# Reading the interface of a minibinder for a winged helix-turn-helix regulator

The target is a winged helix-turn-helix transcriptional regulator from Pseudorhodoplanes sp.

Target sequence: MKSRPVYDLSQRLPYLINRLGVAIVARATDGGLARFNLTIPMWRVLAVLAHRGELRQVDLSAATSLDAPTVSRLISAGVRRGLVTRTRSDTSNREVTVRLTRAGRDIVVELLPMMVSVERALFRGVSKPDIARFKAILRRMYDNMADYGAAGPKPARKAAPAARRRRS

Starting minibinder sequence: MTNQERIDNAFDYFRELAGIYFALQDNDKATKAEKAKLQKLFNAAVKEVSAYLKSDGDLKLYDDAMKALNDLADEIDKVIGRL

Co-folded model of the target and the binder:
Amino acid sequence: MKSRPVYDLSQRLPYLINRLGVAIVARATDGGLARFNLTIPMWRVLAVLAHRGELRQVDLSAATSLDAPTVSRLISAGVRRGLVTRTRSDTSNREVTVRLTRAGRDIVVELLPMMVSVERALFRGVSKPDIARFKAILRRMYDNMADYGAAGPKPARKAAPAARRRRS
Amino acid sequence: MTNQERIDNAFDYFRELAGIYFALQDNDKATKAEKAKLQKLFNAAVKEVSAYLKSDGDLKLYDDAMKALNDLADEIDKVIGRL
Repeated sequence: MKSRPVYDLSQRLPYLINRLGVAIVARATDGGLARFNLTIPMWRVLAVLAHRGELRQVDLSAATSLDAPTVSRLISAGVRRGLVTRTRSDTSNREVTVRLTRAGRDIVVELLPMMVSVERALFRGVSKPDIARFKAILRRMYDNMADYGAAGPKPARKAAPAARRRRS
Repeated sequence: MTNQERIDNAFDYFRELAGIYFALQDNDKATKAEKAKLQKLFNAAVKEVSAYLKSDGDLKLYDDAMKALNDLADEIDKVIGRL
């Protein structure tokens, strides 16, 4: 019998999450993104704008969980493709806001049911309570990593006890 | 109503109804027949709103999109009222 590795990456949660992510991207691409020549990151931008409306570019970075250079590149590509526009905010001379064009809205209208269909296939054979629990666990893990990044390189300061913030 | 206002209205109305539609598709108290009818109406709304948005302000297509959205909204209201 061969001994198992001391650290089996294939069994670690981050590896499993990445494998699942790759599979989801493949199915979303086949299910609709390829038809519209979109990537998952670009779809995230369009979907967030469809849900939230016009957003500052910095707020879009936070809402999509994409870094600022990536969001900037995606917005520029979206503008060139006529899917979004950039405008200067009425309240700030330096603030850039982004919104969907008519063409961007059309892509969301057509693609949304296809993307939901991929999600339904992902959850086939998984109970609604388990889906809800899994989503809550994923959100908690995301918040843990965000908290770790914010505090990790900085020494803790003496402060009032922090209450765990819930998303609003 | 300006052309931009019609575009905003059709898209915003679609977005609102789509959110409710997906919630009803996941609602165990909605019957299979109700979900099937909602799906048919939702698919029609996708088609008609997309046709309007592809056009450059075509008022007939706007009216068709609004009718499809209103038909979906009426069935949504009927299902929610029964729940």

Every structure and binding effect described here is computed, not measured.

## The binder's two contact helices

The first design combines Asp8Glu, Arg15Lys and Gln25Ser, which seem to hurt predicted binding badly. In the starting binder's first helix, Asp8 forms a salt bridge with target Arg105, Arg15 hydrogen-bonds to the backbone of target Ala50 and His51, and Gln25 grazes target Arg120. The variant cannot be placed reliably on the target, although every charge is preserved. The starting design remains the baseline, the best so far, on which the next replacements are made.

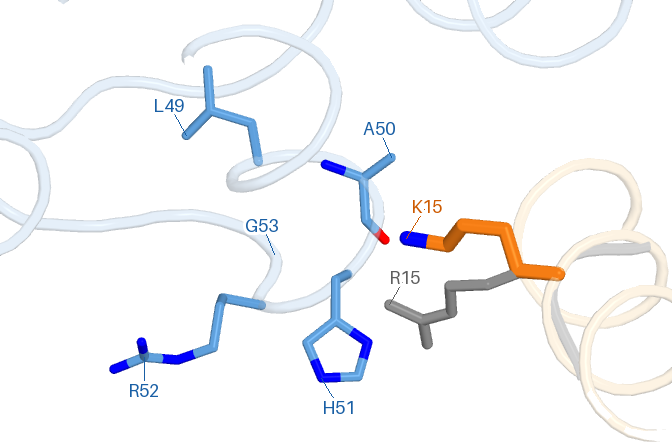
Arg15Lys laid onto the baseline pose, with the old side chain gray, the new one orange, and target residues, including Ala50 and His51, blue. Dashes in these pictures mark polar contacts in a single prediction; a bond that most other predictions lack is treated as absent in the text.

The Val46Phe, Ser50Trp and Ser55Glu variant is one to drop: it is predicted to bind far worse. In the baseline's second helix, Val46 rests on target Val109, while Ser50 hydrogen-bonds to target Asp106 and touches Glu110. In the following loop, the Ser55 backbone bonds to target Arg102. No dependable complex emerges, perhaps because the new aromatic rings crowd a closely fitting surface.

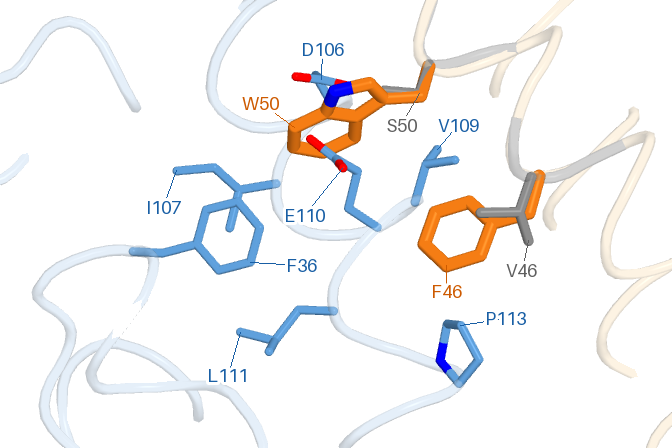
Ser50Trp and Val46Phe laid onto the baseline pose near target Asp106, Val109 and Glu110.

Placing Gln4Glu and Lys54Arg around the binding region favors predicted binding, and both enter the baseline. Binder Gln4 only brushes target Arg99 and Arg105, and Glu4 has no lasting contact. Binder Arg54 keeps the lysine's salt bridges with target Asp106 and Glu110 but loses its packing against Asp106. Arginine's broad guanidinium group may suit these acids, though the contacts do not really explain the gain.

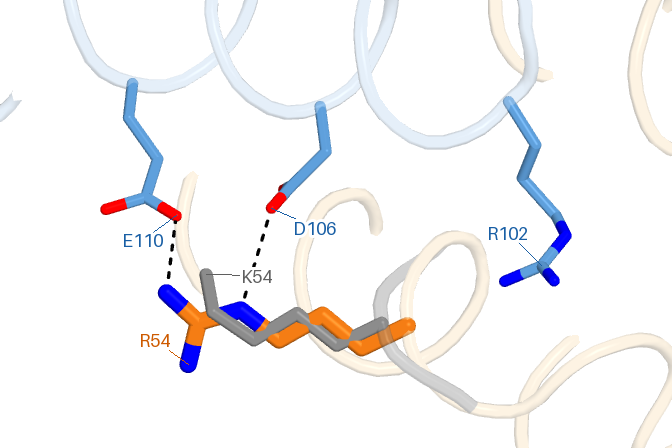
Lys54Arg with target Arg102, Asp106 and Glu110.

With Phe14Tyr, Arg15Ile and Val79Thr, the modelled grip is far tighter than before, and all three are carried forward. Binder Tyr14 keeps the ring's contact with target Val109 and adds a hydrogen bond to its backbone. Binder Ile15 trades arginine's bond to the target Ala50 backbone for packing against His51, while position 79, on the third helix, stays clear of the target. Elsewhere, binder Val46 loses its packing with target Val109, and binder Ser50 a hydrogen bond to target Glu110. The added hydroxyl and the less flexible isoleucine are both plausible contributors.

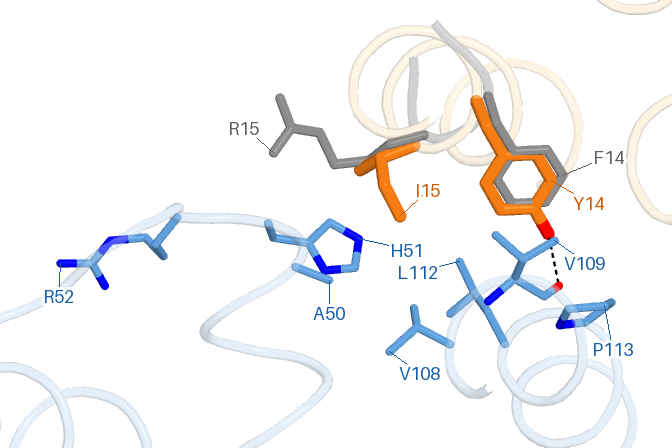
Arg15Ile and Phe14Tyr with target Ala50, His51 and Val109.

## Around target Arg105 and Val109

Introducing Ile7Val, Tyr14Phe and Asp64Arg lowers predicted affinity. Binder Val7 still touches target Arg102 and Arg105, and position 64 remains outside the interface. Binder Phe14 stays against target Val109 but cannot make the hydrogen bond, and the binder's Leu53 backbone loses its bond to target Arg102. New contacts from binder Ser50 and Arg54 do not compensate. This supports a role for the tyrosine hydroxyl without isolating it.

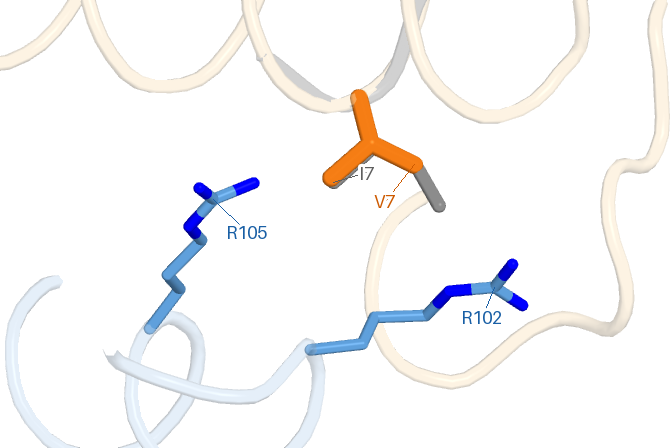
Ile7Val with target Arg102 and Arg105.

The Phe11Ile, Ser50Leu and Ser55Ala replacements appear to do great harm to predicted binding. In the baseline, Phe11 nestles among target Ala50, Leu100, Arg105, Val108 and Val109. Isoleucine probably fills that space less well, and leucine lacks the hydroxyl that binder Ser50 can offer target Asp106. Both explanations are inferences, since the variant's position on the target is uncertain.

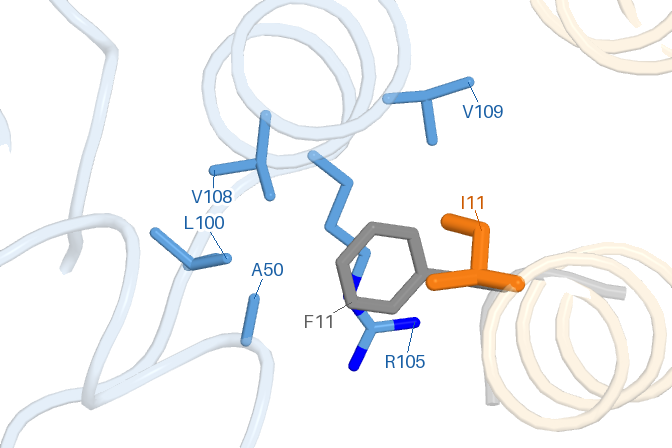
Phe11Ile with target Ala50, Leu100, Arg105, Val108 and Val109.

The Phe11Trp and Leu53Phe variant is set aside, as it is expected to bind worse. Binder Trp11 reaches the same target residues as phenylalanine. Binder Phe53 retains leucine's contacts with target Arg102, Arg105 and Asp106 and adds Val109. Binder Val46 also gains packing, but Ile7, Ile15 and Asp56 lose their respective contacts with target Arg105, His51 and Arg102. The larger rings may fit only by shifting the binder.

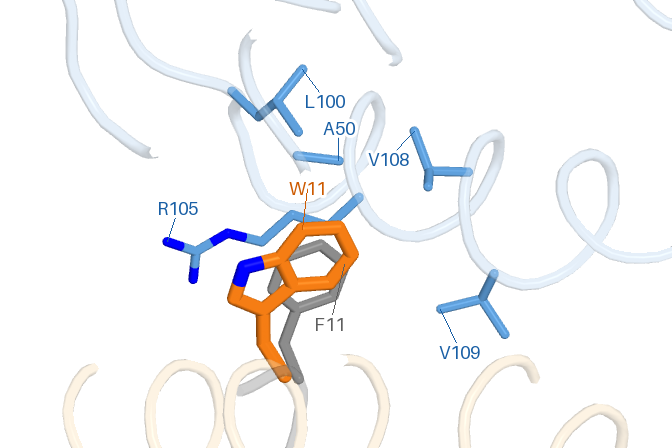
Phe11Trp near target Leu100, Arg105 and Val109, with the baseline laid onto the new pose.

## Along the target helix to Val116

Making Phe22Glu, Leu53Ala and Arg54Met within the binding region strongly disfavors predicted binding. Baseline Phe22 covers target Leu112, Pro113 and Val116, a nonpolar patch where a carboxylate would be costly to bury. Alanine removes most of the Leu53 side chain, and methionine cannot reproduce the salt bridge from binder Arg54 to target Glu110. Any of these could explain why no convincing bound arrangement appears.

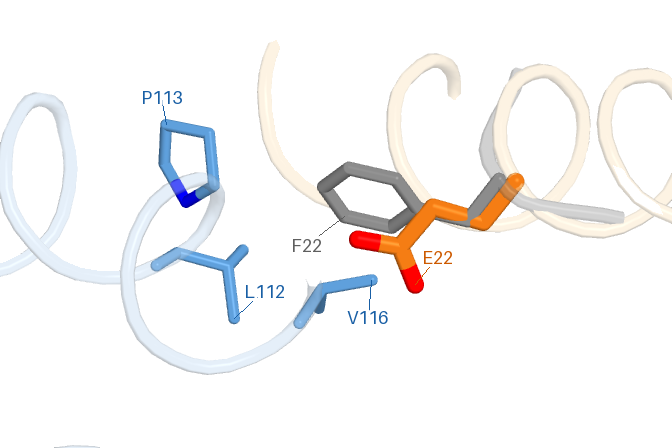
Phe22Glu laid onto the baseline pose beside target Leu112, Pro113 and Val116.

The Phe22Val, Ser50Lys and Ser55Tyr design has a far looser predicted grip, and its placement is too uncertain to read contacts from. Valine keeps binder position 22 nonpolar but probably covers less of the patch. Lysine at position 50 looks attractive beside target Asp106 and Glu110, yet it may be too long for the space serine occupies.

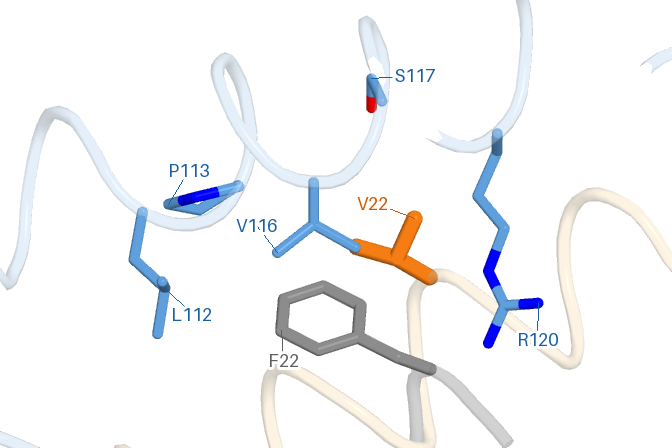
Phe22Val with target Leu112, Pro113 and Val116.

Introducing Tyr14His and Ala18Phe sharply lowers computed affinity. Binder His14 touches target Val109 without the backbone hydrogen bond. Where binder Ala18 only skims target Leu112, Phe18 presses against Leu112 and Val116, and binder Ser50 gains a bond to target Glu110. However, binder Phe22 loses target Leu112 and Pro113, and binder Ile15 loses target His51. The new ring seems to compete for surface its neighbor already covers.

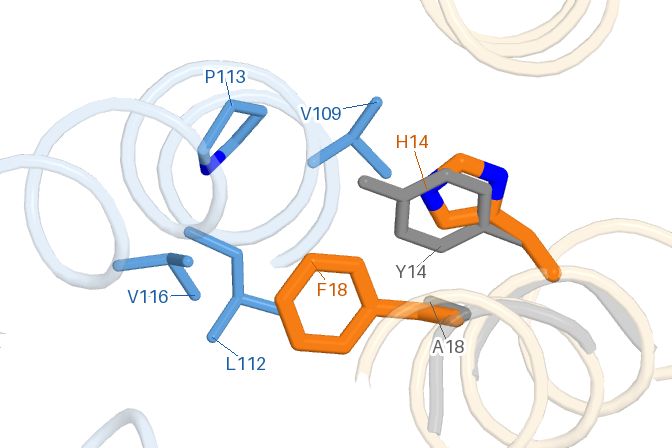
Tyr14His and Ala18Phe near target Val109, Leu112 and Val116, with the baseline laid onto the new pose.

## Between target Arg102 and Glu110

Together, Phe11Glu, Val46Tyr and Ser55Thr seem to hurt severely, leaving no trustworthy predicted complex. Glutamate might look like a partner for target Arg105, but the rest of the pocket around binder Phe11 is nonpolar. Tyrosine also adds bulk where binder Val46 lightly meets target Val109, Glu110 and Pro113. Binder Ser55 bonds through its backbone, so threonine's part is unclear.

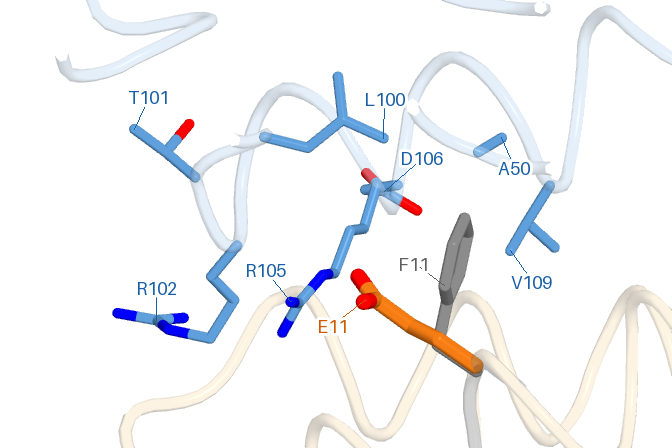
Phe11Glu laid onto the baseline pose near target Ala50, Leu100, Arg105 and Val109.

The Ser50Leu and Leu53Met variant is dropped, with weaker predicted binding. Binder Leu50 lies against target Val109 and Glu110 but forfeits the hydrogen bond to Asp106. Binder Met53 keeps its backbone bond to target Arg102, while its packing moves from Arg102 to Val109. The binder's Asp56 salt bridge and Ile7 contact with target Arg105 also disappear. Gains elsewhere, including a bridge from binder Glu4 to target Arg105, apparently fall short.

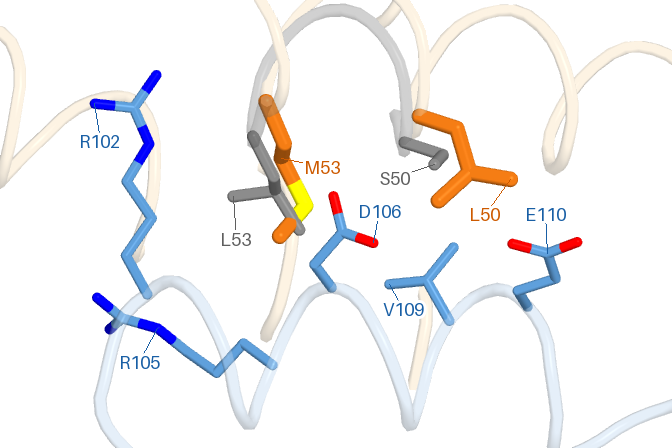
Leu53Met and Ser50Leu with target Arg102, Asp106, Val109 and Glu110.

Within the binding region, Val49Phe, Ser50Asn and Ser55Phe weigh heavily against predicted binding. Binder Phe49 contacts target Val109 just as valine does, so its bulk finds no new partner. Binder Asn50 leaves target Asp106 and Glu110 for Val109, and Phe55 loses the backbone bond to target Arg102. Even a backbone contact can depend on side chains, presumably because they influence how the loop sits.

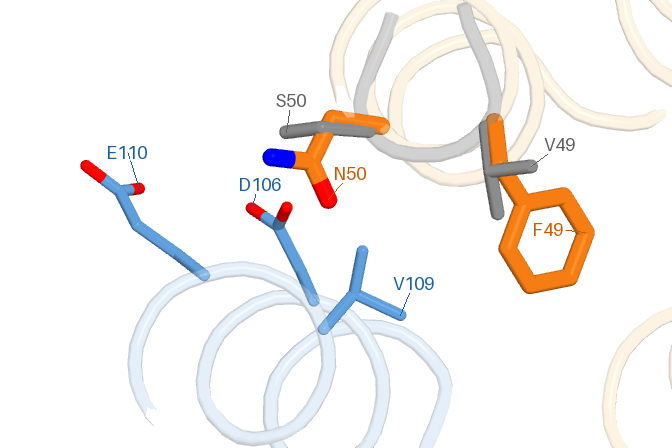
Ser50Asn and Val49Phe with target Asp106, Val109 and Glu110.

With Ile7Tyr and Leu53Ile, the computed grip is looser than the baseline's. Binder Tyr7 gains a hydrogen bond to target Arg102 but gives up Arg105. Binder Ile53 loses both its backbone bond to target Arg102 and its packing against Arg105. Isoleucine matches leucine in size but branches nearer the backbone, so shape may matter here.

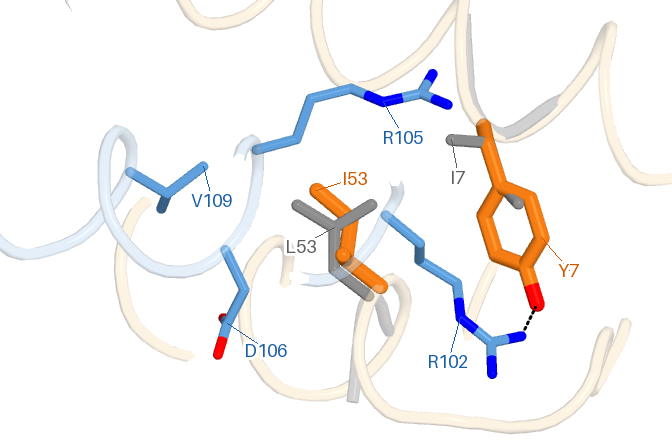
Leu53Ile and Ile7Tyr with target Arg102, Arg105 and Asp106.

## The target's arginines and their partners

Introducing Asp8Thr, Val46Ala and Leu53Phe greatly lowers expected affinity. Binder Thr8 replaces the salt bridge to target Arg105 with a hydrogen bond, Ala46 only grazes target Val109, and Phe53 keeps leucine's partners. As in the earlier Leu53Phe design, binder Ile7 and Ile15 lose contact with target Arg105 and His51. That repetition suggests the ring shifts the binder, and the missing charge may add to the cost.

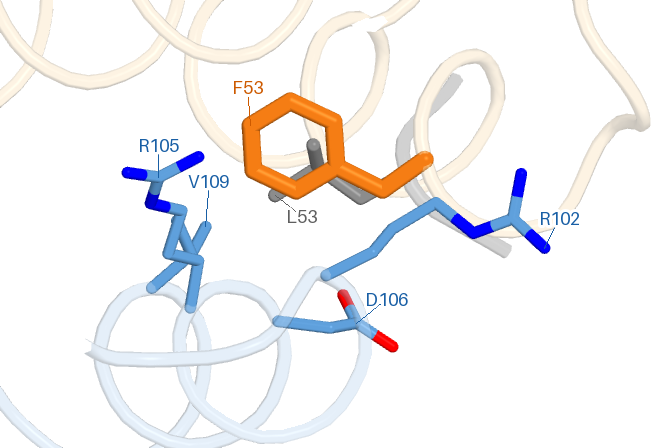
Leu53Phe with target Arg102, Arg105, Asp106 and Val109.

The Asp26Lys, Leu53Ala and Arg54Gln replacements seem very damaging to predicted binding. Baseline Asp26 forms a salt bridge with target Arg120 and a backbone hydrogen bond to target Lys128, so lysine would face like charges. At the other end of the interface, alanine offers less packing and glutamine has no charge for target Glu110. With no reliable complex, these effects cannot be separated.

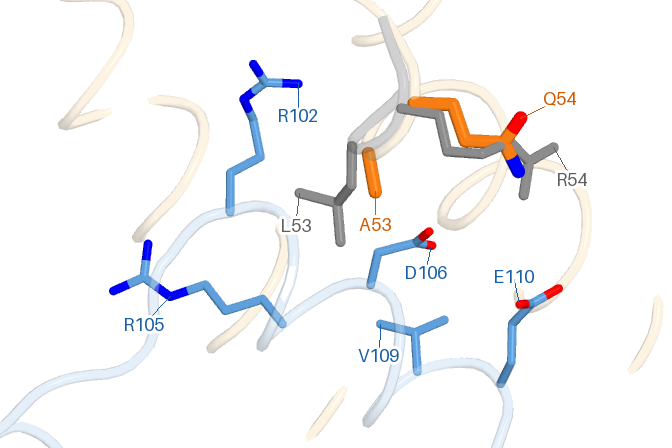
Leu53Ala and Arg54Gln laid onto the baseline pose near target Arg102, Asp106 and Glu110.

The Asp8Ser, Asp26Gly and Asp56Ala variant is discarded, being predicted to bind far worse. It loses the salt bridges to target Arg105, Arg120 and Arg102, respectively. Binder Ser8 and Ala56 scarcely reach their former partners, although Gly26 retains the backbone bond to target Lys128. No other contacts change, which suggests that these charge pairs matter as a group.

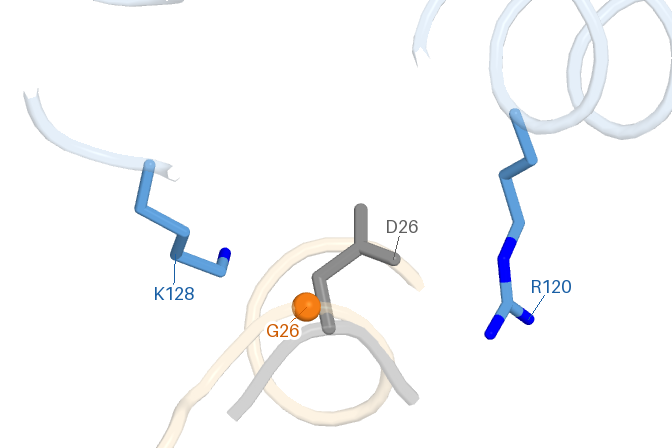
Asp26Gly with target Arg120 and Lys128.

## The interface as a whole

The best design overall is the fourth, which carries Gln4Glu, Phe14Tyr, Arg15Ile, Lys54Arg and Val79Thr. It is predicted to bind far better than the starting binder, and its interface is modelled with confidence.

Final sequence: MTNEERIDNAFDYYIELAGIYFALQDNDKATKAEKAKLQKLFNAAVKEVSAYLRSDGDLKLYDDAMKALNDLADEIDKTIGRL

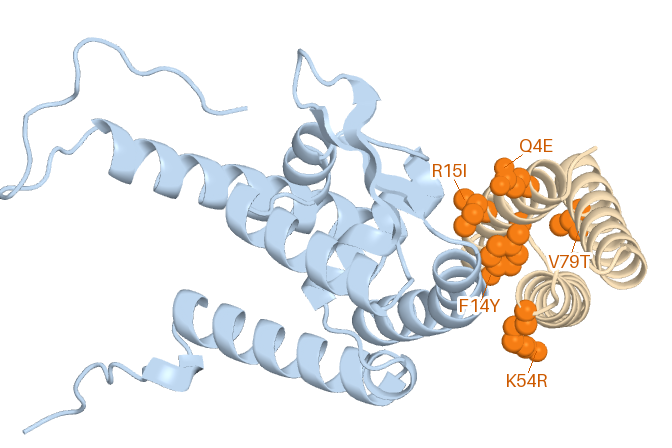
The final complex, with the target pale blue, the binder pale orange and the side chains that differ from the start as orange spheres.

The predictions favor a binder that lays aromatic side chains along the target's nonpolar surface. Binder Phe11 fills the pocket beside target Leu100 and Val108, Tyr14 both touches target Val109 and bonds to its backbone, and Phe22 covers target Leu112, Pro113 and Val116. Medium-sized aliphatic residues support them: Ile15 against target His51, and Ile7 and Leu53 against target Arg102 and Arg105.

Around this core, the predictions favor complementary polar groups. These are aspartates at binder positions 8, 26 and 56 facing the target's arginines, an arginine at 54 facing target Glu110, a small serine at 50 for target Asp106, and serine at 55, where the loop backbone meets target Arg102.

Because replacements always come in groups, each preference is an inference. Still, the designs with weaker predicted binding suggest what to avoid: charge at binder positions 11 or 22, loss of the Tyr14 hydroxyl or the salt bridges, reshaping Leu53, and extra bulk at 18, 46, 49 or 50. On this surface, a larger side chain that gains a contact often comes with losses among its neighbors.